The target is MORN repeat-containing protein 5 from Thalassiosirophycidae, and the sequence used here may represent a single domain of it.

Target sequence: MDSSKNNQRPTEEQRPRSLSVENSNYTIAGIKGKYTGEINQEGKPHGSGSFVREHGGITYVGEWRDGGRVREGAYYNGGRLLGNVVWE

The starting design is a minibinder of 71 residues: DVEIFEDGDALFVLAPVDKRVEATDKVTKKNYTLIIRETNEDGYTLFSLPLTEEIDLKNLLFRISPAEPGQ

Folding the sequences together gives this model.
């Protein structure tokens, strides 16, 4: 209760144009992993971001909208490019 | 949704049956043939792409689109 009710500490709007998280737990399309990147006000991936699967270590880097992958991205395994993807 | 992973000397693509998956070289525009490995009961198809010398991973492009024509 203590800190959540006091908006005087932030000098900016409570609704910034771009929200982001780092290395945060997400389940995307049924796959658990860590997401780093921009999110919308609902806390869903939205904008640029990356998702590292909890198992297997595959990383997806790309664009997101309302929790889903859109436009372009790429898959990596340990920094090695596995392929580019376009979502049409 | 679509998932891509590596096993051995091949890439695998797991995609819902309502998605079309194409693999191309984005520079030369060559189409690569994806091998259908299986279709599971949950409506997914598993494809494989053997990684031969003719495939340059830097140019490899998977195009994911709805399975319906014209879209």
């Amino acid at each position: 209760m203590d800190s959540s009710k006091n908006n005087q500490r932030p000098t900016e709007e409570q609704r910034p144009r771009s929200l982001s998280v780092e290395n945060s737990n997400y389940t995307i399309a049924g796959i658990k992993g860590k997401y780093t990147g921009e999110i919308n006000q609902e806390g869903k991936p939205h904008g640029s971001g990356s998702f590292v699967r909890e198992h297997g270590g595959i990383t997806y880097v790309g664009e997101w909208r309302d929790g889903g992958r859109v436009r372009e991205g790429a898959y990596y395994n340990g920094g090695r490019l596995l392929g580019n993807v376009v979502w049409e | 949704d679509v998932e891509i992973f590596e096993d051995g000397d091949a890439l695998f693509v797991l995609a819902p049956v309502d998605k079309r998956v194409e693999a191309t070289d984005k520079v030369t525009k060559k189409n690569y043939t994806l091998i259908i490995r299986e279709t599971n009961e949950d409506g997914y198809t598993l494809f494989s792409l053997p990684l031969t010398e003719e495939i340059d991973l830097k140019n490899l492009l998977f195009r994911i689109s709805p399975a319906e024509p014209g879209q």

The site lies mostly on β-strands. It centres on target residues R80 to W87, a largely hydrophobic stretch followed by the acidic E88, with R53, R69, Y75 and N77 also taking part. In the starting design, the binder's sixth strand pairs with target N84, V86 and E88 through the backbones of L60, F62 and I64, while binder I4 and L11 rest against target Y75 and L82, respectively. All structures here are computed, so every effect on binding is a prediction rather than a measurement.

## Variant 1: E6A+L57K

Incorporating E6A+L57K is predicted to leave affinity about the same. In the binder's first strand, alanine gives up the hydrogen bond to target N77 and the salt bridge to target R80 that E6 provides. The new loop lysine hydrogen-bonds to the backbone of target L81, but brings its positive charge close to R80. Either the gains and losses offset each other or the polar contacts of E6 matter little. The starting design remains the running best.

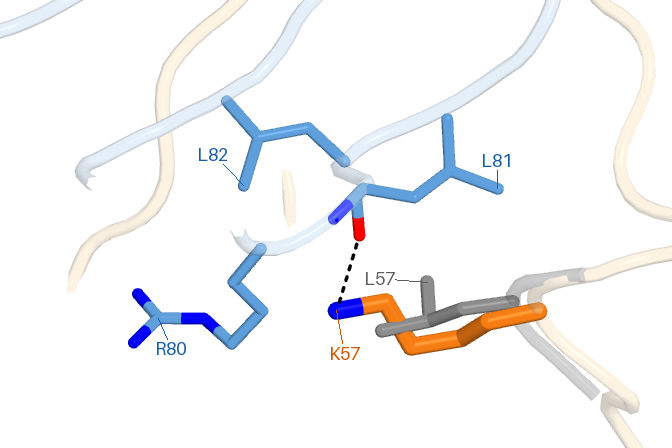
Binder edit L57K beside target R80, L81 and L82, with the old side chain in gray, the new one in orange and target residues in blue. Only one of the repeated predictions is pictured each time, with dashes for its possible hydrogen bonds; the text goes by what most predictions agree on, which may be fewer bonds.

## Variant 2: I4A+L11R

When I4A+L11R is introduced into the running best, predicted binding is greatly weakened, and the complex cannot be modelled reliably. Alanine removes most of the side chain that meets target Y75, while arginine puts a charge in the binder's second strand, opposite target L82. Both plausibly spoil hydrophobic packing.

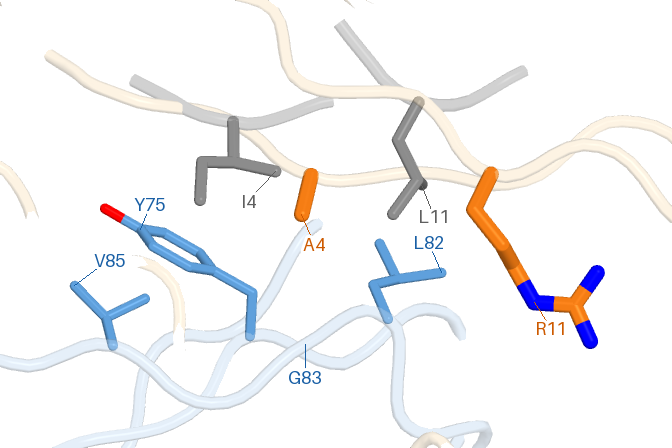
Binder edits I4A+L11R with target Y75, L82, G83 and V85.

## Variant 3: I64M+P66M

Swap in I64M+P66M and the design is expected to bind far more weakly, with no dependable bound arrangement. Binder I64 ordinarily lies against target W87, whereas P66 only grazes target E88. Replacing a β-branched, strand-favoring isoleucine with flexible methionine may loosen the strand pairing, although the loss of proline's rigidity could also contribute.

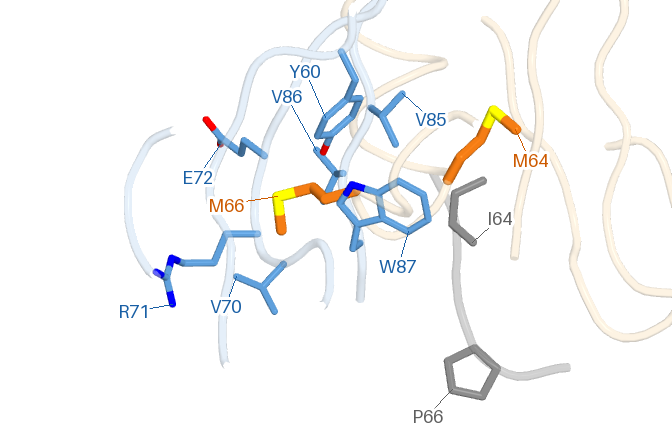
Binder edits I64M+P66M, laid onto the earlier design's pose, near target V85, V86 and W87.

## Variant 4: I4L+S65D

Swapping in I4L+S65D is predicted to leave a much weaker binder, whose position on the target is uncertain. Leucine keeps the size of I4 but branches differently, which may suit target Y75 less well. Aspartate adds a negative charge where binder S65 brushes target E88, so repulsion is another possible cause.

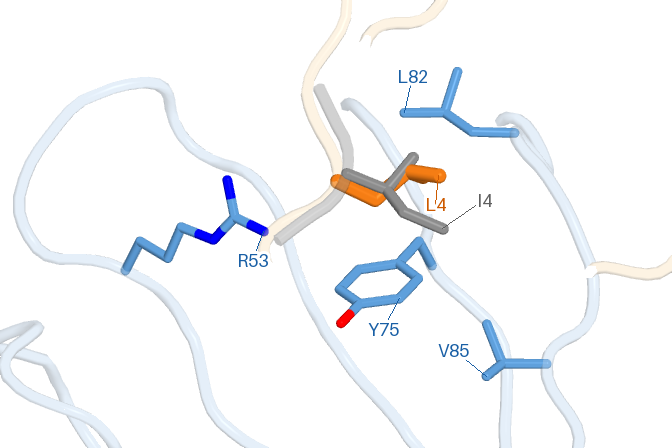
Binder edit I4L with target R53, Y75, L82 and V85.

## Variant 5: I4V+L61R

Incorporating I4V+L61R reduces the computed affinity. Valine still reaches target Y75, but the backbone hydrogen bond to target R53 disappears. Binder L61 spans target N84, V85 and V86, and arginine retains only the V86 contact. Thinner contact at both positions probably explains the decline, despite added packing between binder R63 and target V86.

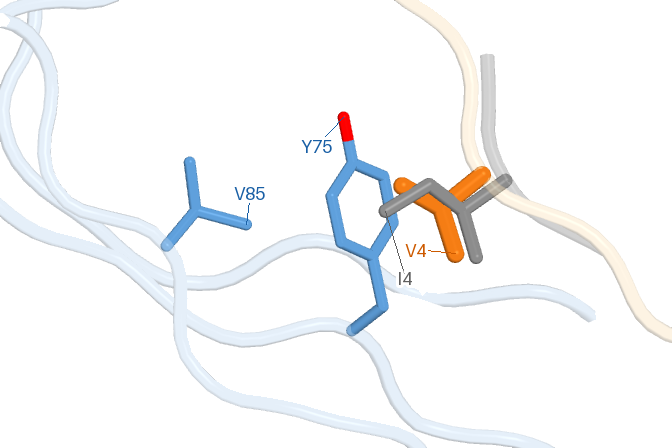
Binder edit I4V beside target Y75 and V85.

## Variant 6: L11D+F62W

When L11D+F62W enters the running best, modelled binding falls sharply. Tryptophan preserves what F62 does, pairing with the backbone of target N84 and V86 and resting on V85. Aspartate, however, scarcely reaches target L82. The contacts suggest that a short, charged side chain at this nonpolar spot is the larger problem, though the two edits are not tested separately.

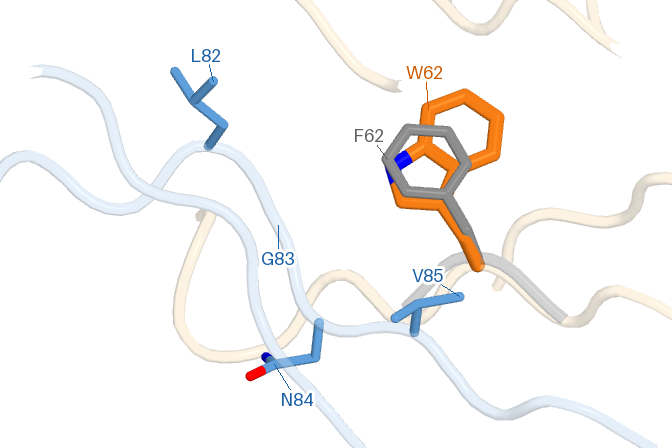
Binder edit F62W with target L82, G83, N84 and V85.

## Variant 7: L14N+L57P

Swap in L14N+L57P and the design ends up a stronger binder in the prediction. Binder L57 only skims target residues L81 to N84, whereas proline settles against L81. The neighbouring binder K58 now meets L81 too, and binder R63 gains contact with target V86. Proline may hold the loop in a shape that fits this hydrophobic surface. Binder position 14 has no persistent target contact before or after, so any contribution from it is unexplained. Both edits are carried forward in the new running best.

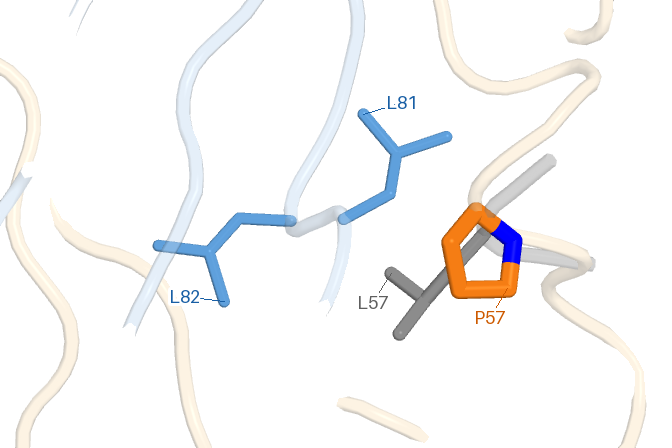
Binder edit L57P beside target L81 and L82.

## Variant 8: L11G+K58P

Swapping in L11G+K58P is expected to leave a far weaker binder, and no reliable complex emerges. Glycine removes the side chain that covers target L82 and may destabilize the binder's second strand. Proline restricts the loop where binder K58 touches target L81 and makes a backbone hydrogen bond to target N84, potentially disturbing both interactions.

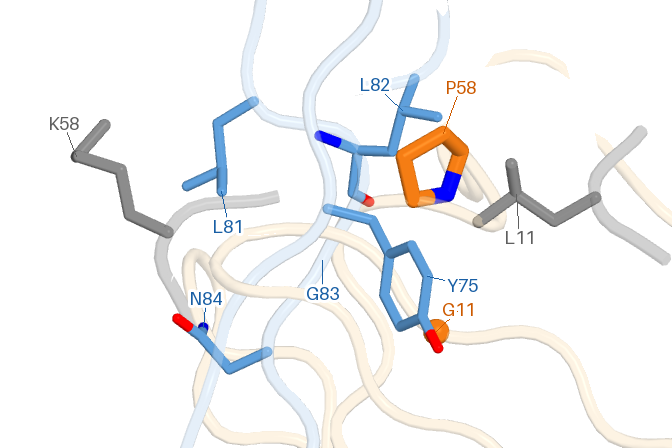
Binder edits L11G+K58P, laid onto the earlier design's pose, near target L81, L82 and N84.

## Variant 9: L61H+F62E

Incorporating L61H+F62E is predicted to reduce affinity severely, leaving the binding mode unresolved. These binder residues occupy the middle of the paired strand, and both normally contact target V85. More polar replacements probably weaken this hydrophobic cover, and glutamate would be especially costly to bury.

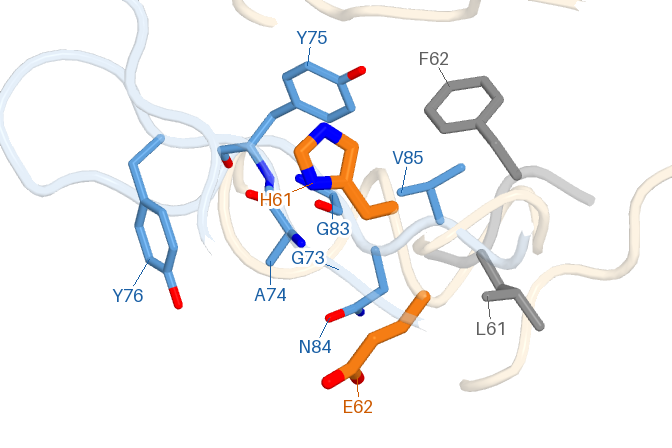
Binder edits L61H+F62E, laid onto the earlier design's pose, near target Y75, N84 and V85.

## Variant 10: L11A+R63Y

When L11A+R63Y is introduced, computed binding is much weaker, and the binder cannot be placed with confidence. Alanine offers target L82 less surface than leucine does. Binder R63 lies across target V86 and forms a salt bridge with E88; tyrosine might supply the packing but cannot supply the charge. Either loss could account for the result.

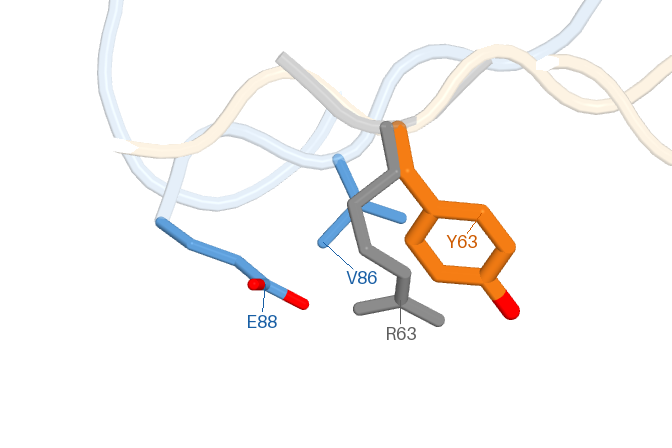
Binder edit R63Y beside target V86 and E88.

## Variant 11: L60Q+R63D

Swap in L60Q+R63D and the predicted result is a far weaker binder without a well-defined position. Glutamine brings a polar group to the place where binder L60 fits against target G83. Aspartate reverses the charge facing target E88, probably turning attraction into repulsion, and is also a poor strand former.

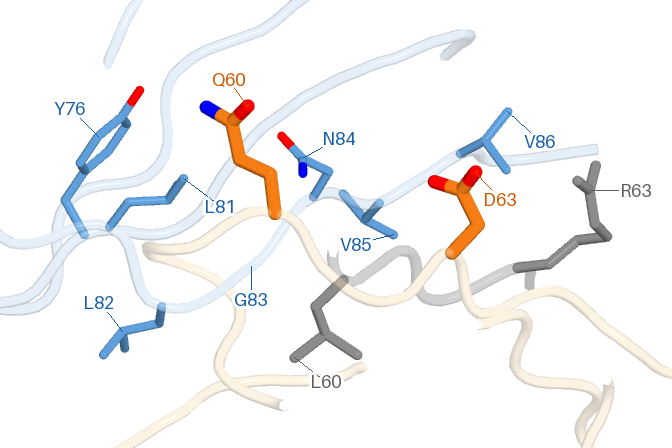
Binder edits L60Q+R63D, laid onto the earlier design's pose, near target G83, N84 and V86.

## Variant 12: I4Y+L11Y

Swapping in I4Y+L11Y leaves a much weaker binder by computation, with no trustworthy structure from which to read new contacts. The original aliphatic side chains meet target Y75 and L82. Two bulky rings bearing hydroxyl groups may overcrowd this patch.

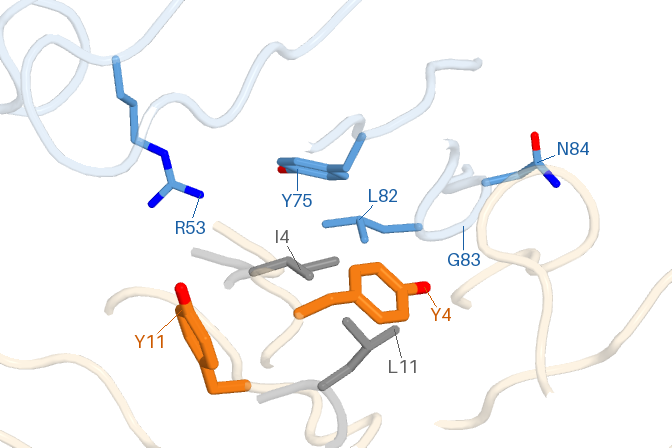
Binder edits I4Y+L11Y, laid onto the earlier design's pose, near target R53, Y75 and L82.

## Variant 13: L11F+P66L

Incorporating L11F+P66L is expected to cause a large drop in affinity. Phenylalanine maintains contact with target L82, while binder position 66 loses its light touch on target E88 and binder D1 leaves target A29. These modest changes do not readily explain so large an effect. A poorer fit of the ring or the loss of proline's constraint may be involved.

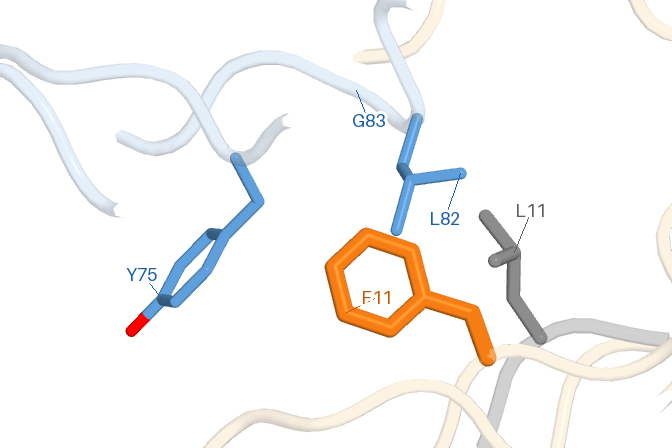
Binder edit L11F with target Y75, L82 and G83.

## Variant 14: E6L+L61A

When E6L+L61A is introduced into the running best, predicted binding is greatly weakened. Leucine at position 6 lies against target N77 and L82, but loses the hydrogen bond to N77 and the salt bridge to R80. Alanine abandons nearly all the packing of binder L61 along target N84 to V86. Since variant 1 tolerates losing the same polar contacts, L61A is the likelier cause, although it is not isolated.

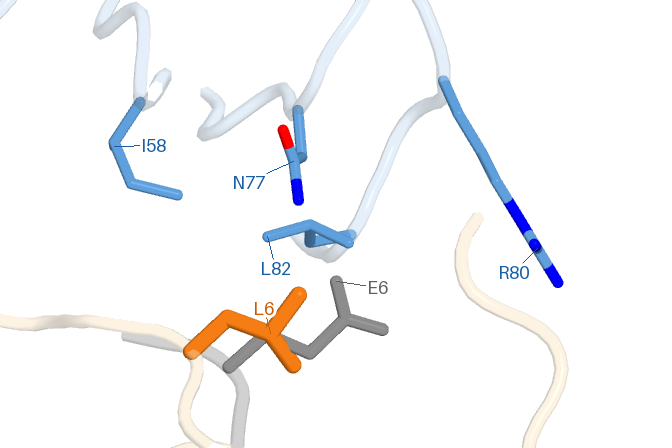
Binder edit E6L with target I58, N77, R80 and L82.

## Variant 15: P57R+L60M

Swap in P57R+L60M and the modelled design ends up a weaker binder. Arginine sits near the like charge of target R80, and neither it nor binder K58 packs against target L81. Methionine preserves the contacts of L60, although binder F62 shifts from target V85 to G83. Repulsion and lost loop packing offer a plausible explanation.

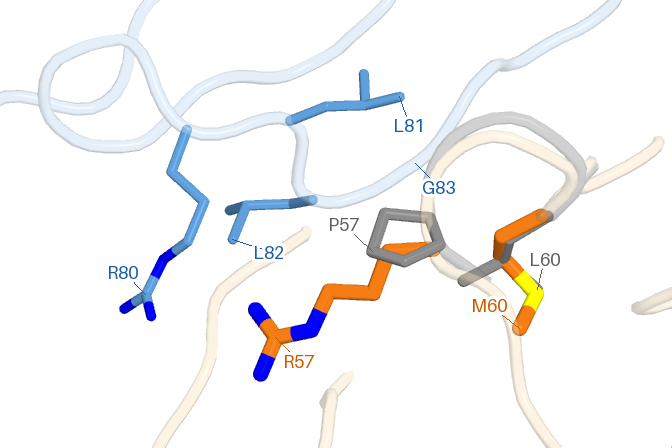
Binder edits P57R+L60M with target R80, L81, L82 and G83.

## Variant 16: E53P+S65R

Swapping in E53P+S65R is predicted to produce a stronger binder. Where serine hardly reaches target E88, arginine lies along it and forms a salt bridge, joining binder R63 around the same acidic residue. This charge pairing is the most evident reason for the gain. Binder position 53 lies in a loop with no lasting target contact, though proline could help by stiffening it. Both edits are carried into the running best.

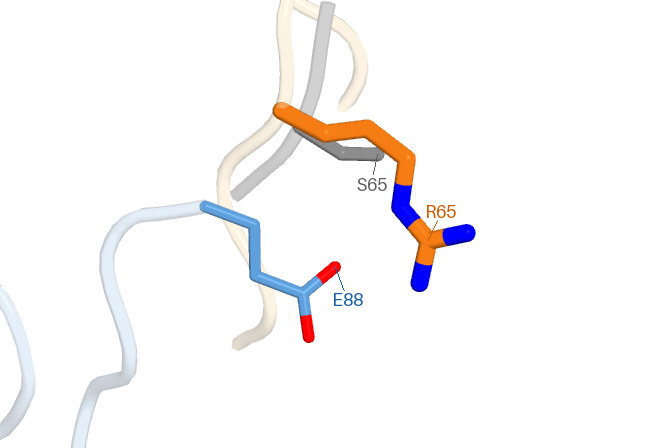
Binder edit S65R beside target E88.

## Variant 17: P57E+L60A

Incorporating P57E+L60A sharply reduces predicted affinity. Glutamate forms no salt bridge with target R80, and the packing of binder positions 57 and 58 against target L81 is lost. Alanine retains the backbone hydrogen bonds to target N84 but no longer covers G83. Binder I4 and E6 also lose hydrogen bonds to target R53 and N77, while binder V2 gains one to target Y75, suggesting a wider shift of the interface.

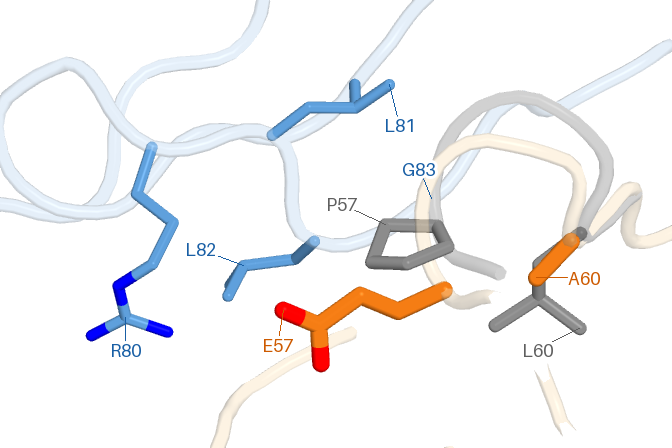
Binder edits P57E+L60A with target R80, L81, L82 and G83.

## What the predictions favor

The best design overall is variant 16, which carries L14N+E53P+L57P+S65R. Its interface is modelled with confidence, and it is predicted to bind far better than the starting design.

Final sequence: DVEIFEDGDALFVNAPVDKRVEATDKVTKKNYTLIIRETNEDGYTLFSLPLTPEIDPKNLLFRIRPAEPGQ

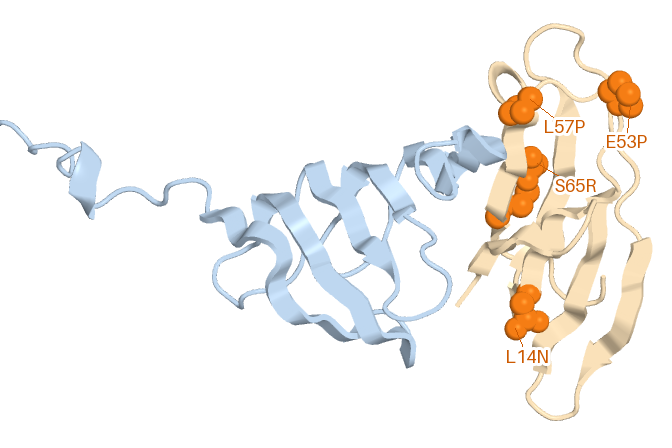
The whole final complex, with the target in pale blue, the binder in pale orange and the side chains that differ from the start as orange spheres.

Because every variant combines two edits, preferences at single positions remain inferences. The predictions favor a binder strand that pairs with the backbone of target N84, V86 and E88 and covers G83 to W87 with substantial hydrophobic side chains, here L60, L61, F62 and I64. Beside it, binder I4 and L11 provide medium-sized aliphatic groups for target Y75 and L82; every variant that alters either fares worse. The polar contacts of binder E6 appear more dispensable.

At one end of the paired strand, the predictions favor proline at binder position 57, resting with K58 against target L81. At the other, they favor arginines at binder positions 63 and 65, facing target E88. They argue against acidic residues near target E88, a charged replacement for binder P57, aromatic bulk at binder positions 4 and 11, and small or polar side chains in the hydrophobic centre of the interface.